Changes to a helical minibinder against a barstar domain protein

The target was a barstar domain-containing protein from Mycobacteriales, possibly one domain of a longer chain. Its site combined the N-terminal region, from Met1 to Phe26, with Trp134 and the Pro152 to Ile154 stretch, offering mostly nonpolar side chains and loop backbone.

Target sequence: MTIALSQFLAPQLAPAPSVRGSAPVFGALDVGAPEFSGVRYQAPSGYRVRELRGKKMRTVAGVLDEFAAALQFPYYFGANKDAFDDCLRDLDDYLGSAEGYVVVIRDADQLLADAPQERAWLAEALSETADYWWQREIVFRVVVQGATEGLPSIGLHL

The 65-residue binder began with its first helix across this site and its second touching the target's N-terminus.

Starting binder: SKKSSSKETEEIYQYLFWELWDLMQELDQIENSPDKSEEDKEKIRVLQEAIQIIQKKMQEMEQQQ

Co-folded model of the target and the binder:
Amino acid sequence: MTIALSQFLAPQLAPAPSVRGSAPVFGALDVGAPEFSGVRYQAPSGYRVRELRGKKMRTVAGVLDEFAAALQFPYYFGANKDAFDDCLRDLDDYLGSAEGYVVVIRDADQLLADAPQERAWLAEALSETADYWWQREIVFRVVVQGATEGLPSIGLHL
Amino acid sequence: SKKSSSKETEEIYQYLFWELWDLMQELDQIENSPDKSEEDKEKIRVLQEAIQIIQKKMQEMEQQQ
Repeated sequence: MTIALSQFLAPQLAPAPSVRGSAPVFGALDVGAPEFSGVRYQAPSGYRVRELRGKKMRTVAGVLDEFAAALQFPYYFGANKDAFDDCLRDLDDYLGSAEGYVVVIRDADQLLADAPQERAWLAEALSETADYWWQREIVFRVVVQGATEGLPSIGLHL
Repeated sequence: SKKSSSKETEEIYQYLFWELWDLMQELDQIENSPDKSEEDKEKIRVLQEAIQIIQKKMQEMEQQQ
């Protein structure tokens, strides 16, 4: 069972519940490369969509580099996990104010494929980022092409 | 009014989506834990059933749009 990509990216209609649950973050879209290129057209007006290449992110260092490039982290980015967390909370400084930030990841089966034990770290970091922005009434979502173990995702369709 | 009903439907759908998300995260956490107790196995069964119920409801709401 899948839900529509447009619903996964929809603006928040009610105040975020102040419950201890986490904000939704990961959606998986099992389509080929041409169809996946269409994801950015499903994002609402006022969203910032950035595309990352799973093939460049087989290691933690690759993840840090690809996120820094795609999300325009500042030149002084220290390329470590703490700096990564900090920069994900400053996206409005890098990408401008937005109603939502969407990270789309091609070839997600490649994501941390050389360091699969690190997938839990990435999942937690992005979940905490989604919680941070959710509390500010800003959507943060990650759409992956295909599937990745360790990123528990809701299935999506176009 | 038609618009009011549609907005309430969208809000209910978003509530169900967030509930689905929470249940899926809880299920993943238990399924990845080692040495599952009988209590853990029962929680897995309950979560799987709840997820299926919510997914069915969301699918029905999508078909009405």

All structures and binding outcomes here were computed, and none was measured. Each mutant was made from the baseline, the best design at that point, and compared with it.

Q14L/Q59M had far lower predicted affinity than the starting design. Binder Gln14, in the first helix, had hydrogen-bonded to the backbone of target Pro11 and Leu13, while Gln59, in the second, only grazed Met1. Leucine cannot make those side-chain bonds, a plausible cause, but the mutant could not be placed reliably and neither change was isolated.

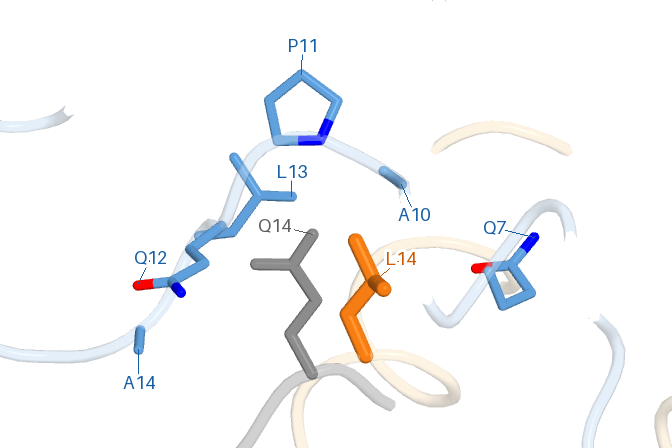
Q14L near target Pro11 and Leu13, with the old side chain gray, the new one orange and target residues blue. These views use one predicted model apiece and draw its polar contacts as dashes; the description keeps to bonds found in a majority of the models.

Y13F/Q55V improved modelled engagement and became the baseline. The new side chains kept the old partners, Phe13 against target Gln7 and Val55 against Met1, and binder Gln59 gained a hydrogen bond to the Thr2 backbone. Valine may suit a methionine neighbor better than an amide does, though the credit belonged to the pair.

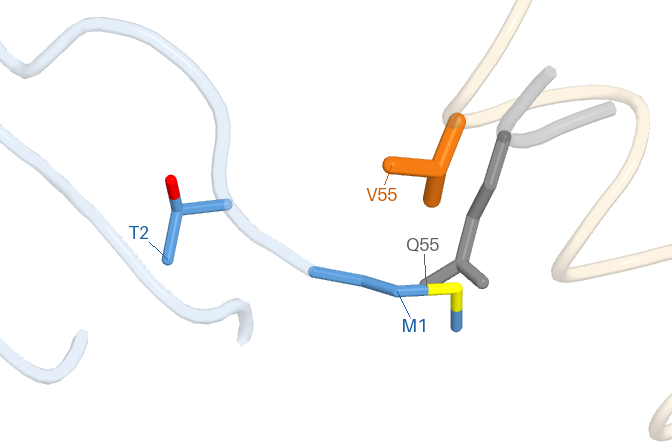
Q55V beside target Met1 and Thr2.

For E11T/Y15F, predicted affinity held steady, and the baseline stayed. Both first-helix positions loosened: Thr11 only brushed target Leu13, and Phe15 traded packing against Pro17 for a faint contact with Arg20. A new hydrogen bond from binder Gln14 to target Gln12 may have compensated.

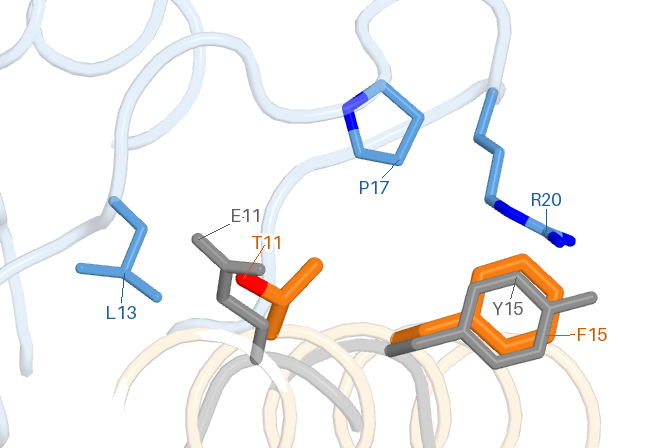
E11T/Y15F with target Leu13, Pro17 and Arg20.

Computationally, D22N bound comparably to the baseline and was not kept. Aspartate had skimmed target Ser18 and Ser22, whereas asparagine, which can donate hydrogen bonds, bonded to the Ser22 backbone and lay against Gly21. Losses elsewhere, including binder Trp21's contact with target Ile154, perhaps cancelled the gain.

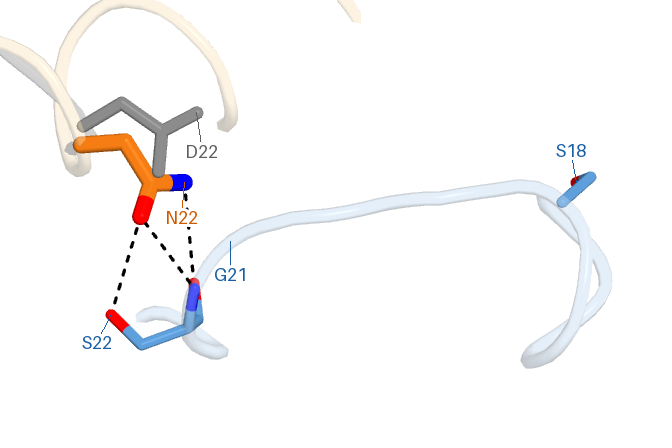
D22N near target Ser18, Gly21 and Ser22.

M24F worsened predicted binding and was dropped. Methionine had rested on target Ile154, and phenylalanine reached Pro152 and Ser153 as well. However, binder Phe17 lost Ile154 and Glu62 lost its bond to the target's Ala4 backbone, suggesting that the rigid ring gained local contact at the expense of the overall fit.

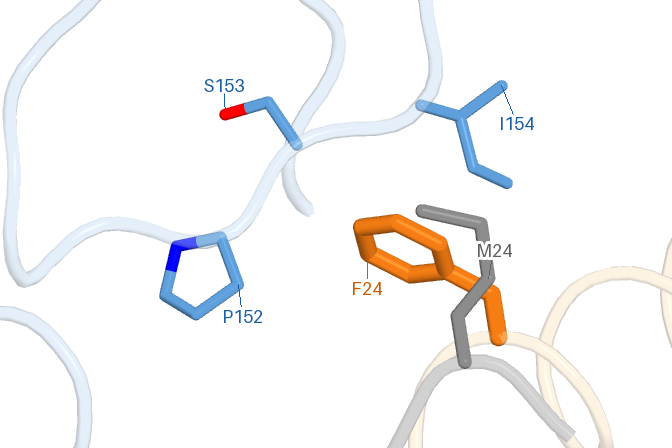
M24F against target Pro152, Ser153 and Ile154.

W18Y was computed to bind better and was carried forward. The smaller ring kept target Pro24 and Trp134 but released Ala16, Ser22 and Ala23. Binder Leu20 reached target Met1 and Asp22 bonded to the Ser22 backbone, while the second helix lost contacts with Thr2, Ile3 and Ala4. This mixed exchange did not clearly explain the gain.

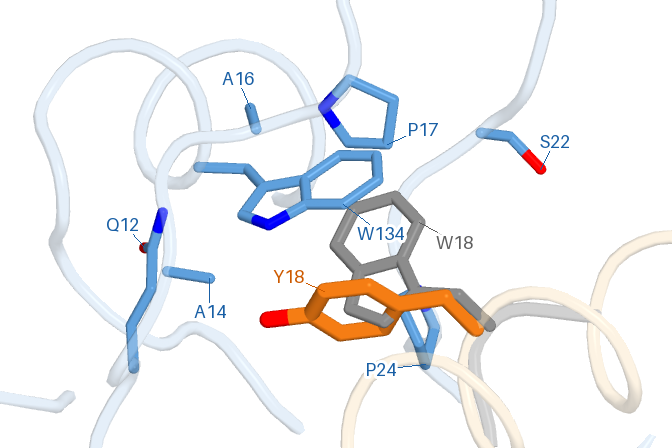
W18Y among target Ala16, Ser22, Pro24 and Trp134.

Predicted affinity for E10F/F17Y was far lower, and the pair was discarded. Binder Glu10 had been at the fringe, near target Leu13, whereas Phe17 sat among Ile3, Phe8, Pro24 and Ile154. A hydroxyl could be costly in that nonpolar cluster, but with two changes and no dependable model of the complex, the cause remained uncertain.

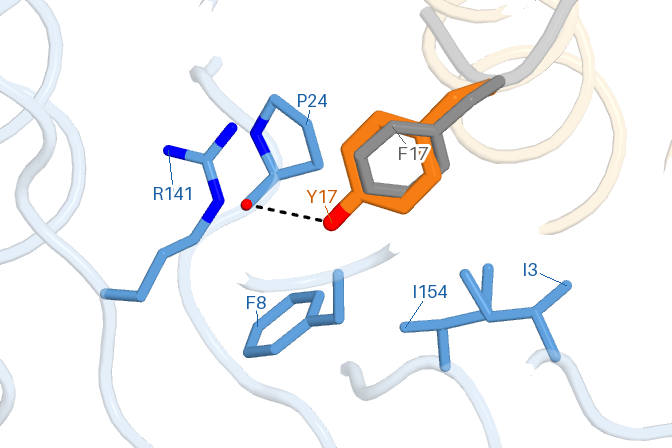
F17Y with target Ile3, Phe8, Pro24 and Ile154.

M58Y left modelled engagement about the same and was not adopted. On the second helix, tyrosine turned a marginal contact with target Ile3 into packing against Ile3 and Gln7, and binder Glu62 bonded to His157. The first helix meanwhile gave up contacts with target Met1, Ser22 and Trp134, apparently an even trade.

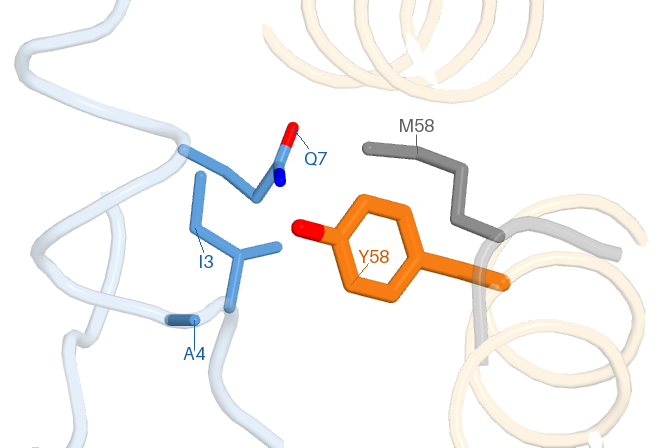
M58Y near target Ile3 and Gln7.

With F17L, predicted affinity improved, giving a new baseline. Leucine held target Phe8 and Pro24 but let go of Ile3 and Ile154. Binder Tyr18 gained a hydrogen bond to target Trp134, Met24 reached Ser153 and Met58 settled against Ile3, although Leu20 left Met1. A smaller hydrophobic side chain may have let its neighbors seat better.

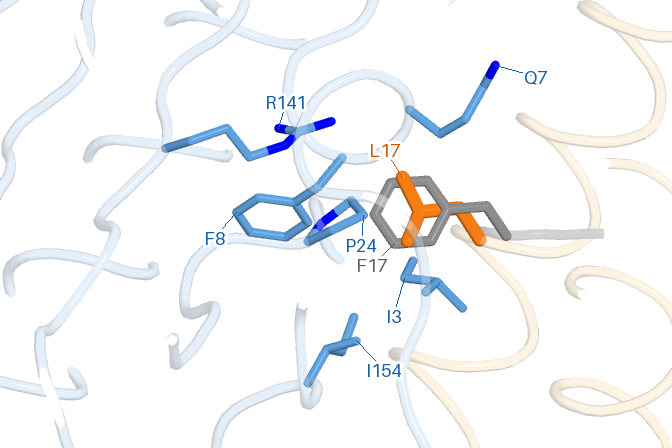
F17L among target Ile3, Phe8, Pro24 and Ile154.

In the calculations, M24L bound much like the baseline, which was retained. Leucine kept target Ile154 and lost Ser153, so an aliphatic residue close to methionine in size seemed adequate here.

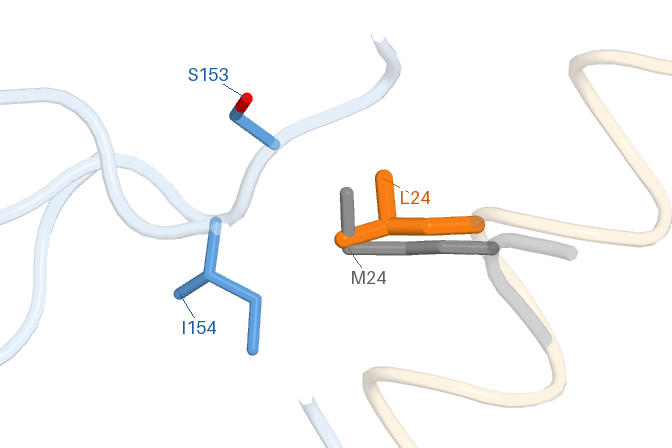
M24L beside target Ser153 and Ile154.

E62Q weakened predicted binding and was set aside. Near the end of the second helix, glutamate had contacted target Ile3 and Ala4 and bonded to the Ala4 backbone. Glutamine moved to Gln7, which also bonded to the backbone of binder Met58, and binder Gln14 lost its bond to target Pro11. The carboxylate may have helped position this end of the binder.

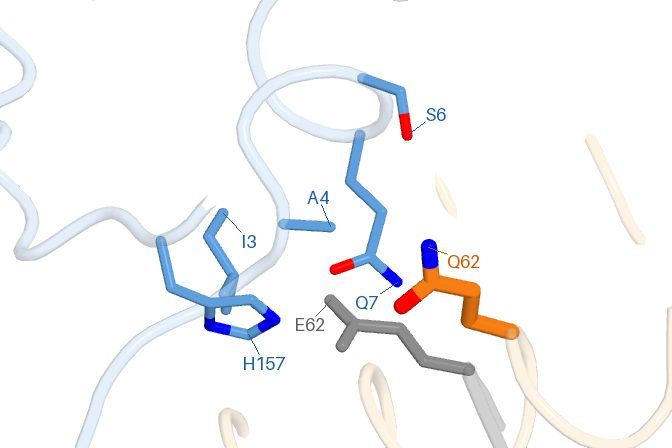
E62Q near target Ile3, Ala4 and Gln7.

Q14E/M24V was expected to bind better and became the baseline. Position 14 shifted its hydrogen bonds from the backbone of target Pro11 and Leu13 to that of Leu13 and Ala14, fitting a carboxylate's ability to accept bonds from backbone NH groups. Val24 exchanged target Ile154 for Pro152 and kept Ser153. Binder Trp21 also reached Pro152, Gln25 bonded to Ser22 and Val55 met Thr2. The two contributions could not be separated.

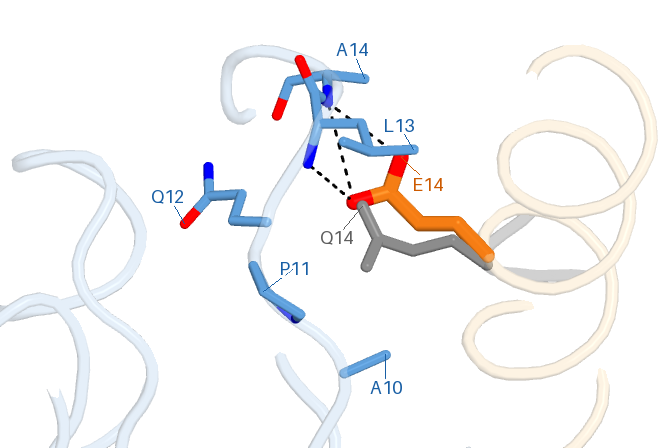
Q14E along the target loop from Pro11 to Ala14.

L20A/E62K had lower predicted affinity and was not kept. Alanine lost the leucine's contact with target Ile154, presumably being too short. Lys62 kept Ala4 and added Gln7, and binder Lys56 reached Met1. Either the lost packing or the reversed charge could have been responsible.

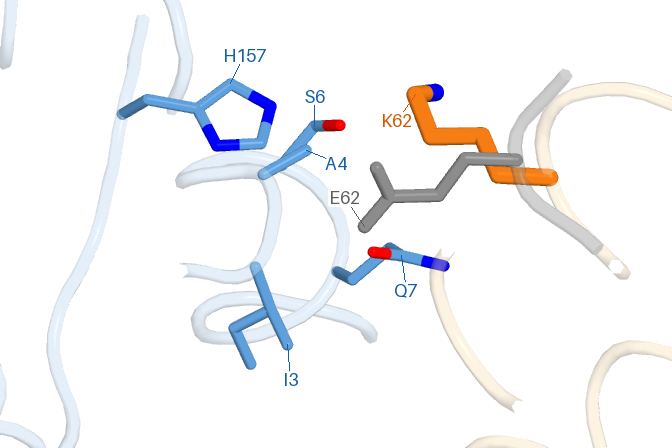
E62K near target Ala4 and Gln7.

E11T, now alone, gave modelled engagement comparable to the baseline and was again left out. Both glutamate and threonine only grazed target Leu13, consistent with a tolerant edge position. Binder Glu14 added a contact with target Gln12 to no evident benefit.

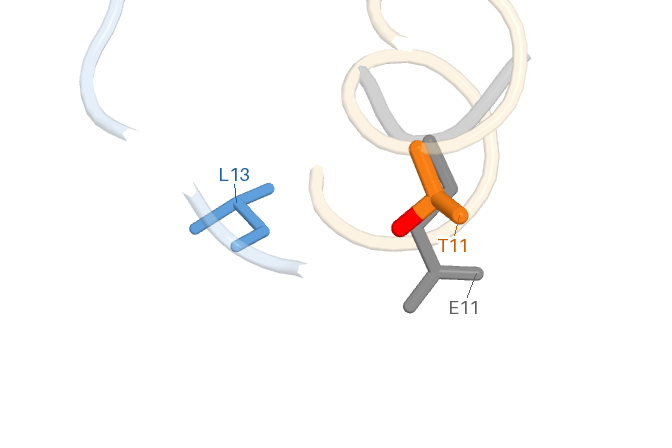
E11T beside target Leu13.

For K7R, predicted affinity was essentially unchanged, so lysine stayed. Early in the first helix, it had no persistent partner. Arginine kept the charge and reached target Leu13, but this peripheral contact seemed to count for little.

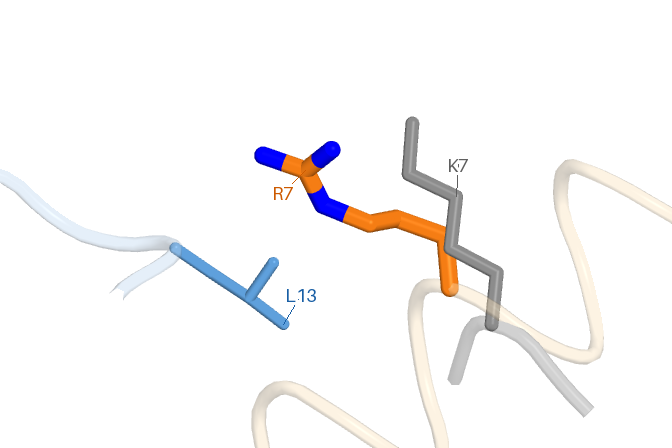
K7R beside target Leu13.

Computationally, E14R/E62N compared unfavorably with the baseline and was dropped. Arg14 lay against target Gln12 and Leu13 without glutamate's backbone bonds, as might be expected when a donor replaces an acceptor. Asn62 left Ala4 for Gln7, echoing the glutamine mutant. Both changes may have contributed.

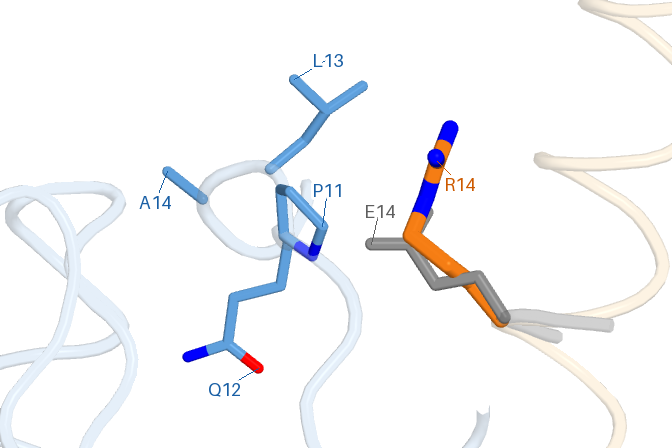
E14R near target Gln12, Leu13 and Ala14.

E10Q/R45K made little difference to predicted binding and was not carried forward. Position 10 still just brushed target Leu13, and position 45, in the second helix, had no lasting contact with either side chain. Binder Glu62 picked up target Gln7, but these conservative changes lay largely outside the interface.

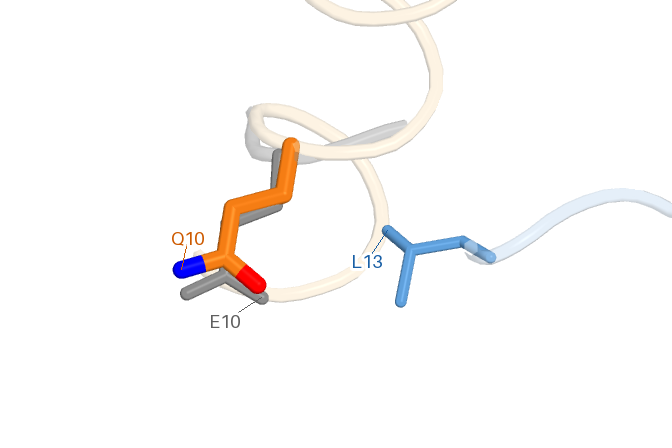
E10Q beside target Leu13.

E14N was computed to bind worse, leaving the baseline in place. Asparagine lost the bonds to the backbone of target Leu13 and Ala14 and the packing against Leu13, retaining only a faint contact with Ala14. A new contact between binder Lys56 and target Met1 did not compensate. This single change suggested that glutamate's reach, its charge or both mattered.

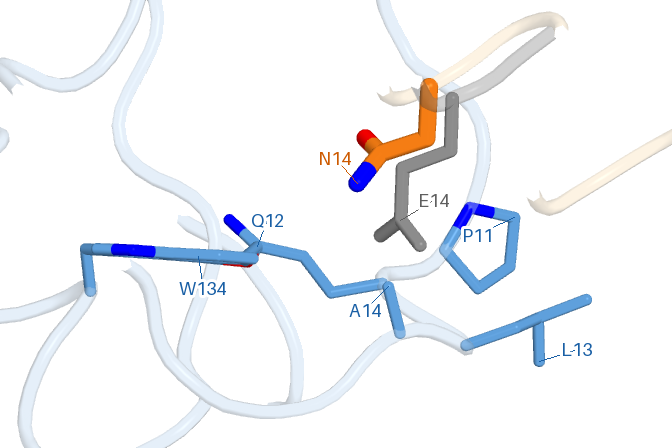
E14N near target Leu13 and Ala14.

The best design overall carried Y13F/Q14E/F17L/W18Y/M24V/Q55V. It was predicted to bind far better than the starting design, with a confidently modelled interface.

Final binder: SKKSSSKETEEIFEYLLYELWDLVQELDQIENSPDKSEEDKEKIRVLQEAIQIIVKKMQEMEQQQ

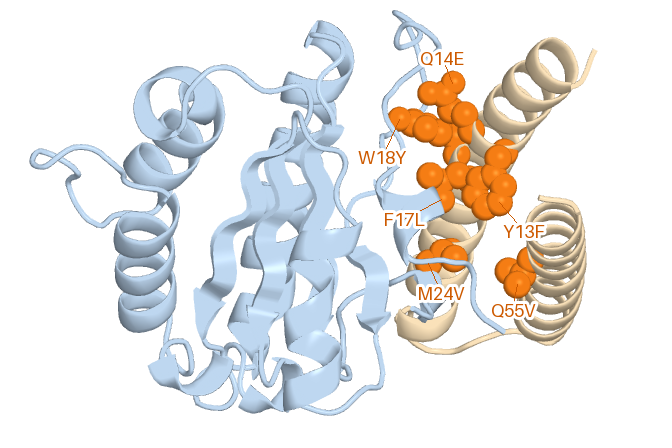
The final complex, with the target pale blue, the binder pale orange and side chains differing from the start as orange spheres.

The predictions favored a hydrophobic first-helix face with moderately sized side chains around Trp21. That binder residue, never varied, spanned target Ala23 to Phe26, Pro152 and Ile154, and hydrogen-bonded to Ser22 and the Ala23 backbone. Around it, they favored leucine at 17 against target Phe8 and Pro24, tyrosine at 18 against Pro24 and Trp134, and an aliphatic residue at 24 by Pro152 to Ile154. Binder Leu20 covered target Ile154, and Glu14 tied the helix to the Leu13 and Ala14 backbone. Phe13 against target Gln7 and Val55 against the N-terminus were favored as a pair, and glutamate was the preferred residue at 62, beside Ala4.

The predictions argued against phenylalanine at binder position 24, asparagine at 14 and glutamine at 62, and for leucine and tyrosine over the larger original rings at 17 and 18. Leucine or arginine at 14, tyrosine at 17, alanine at 20 and lysine or asparagine at 62 were suspect, though seen only in double mutants. The mild changes at 7, 10, 11, 15 and 45 offered no predicted gain, and extra contacts alone were a poor guide to improvement.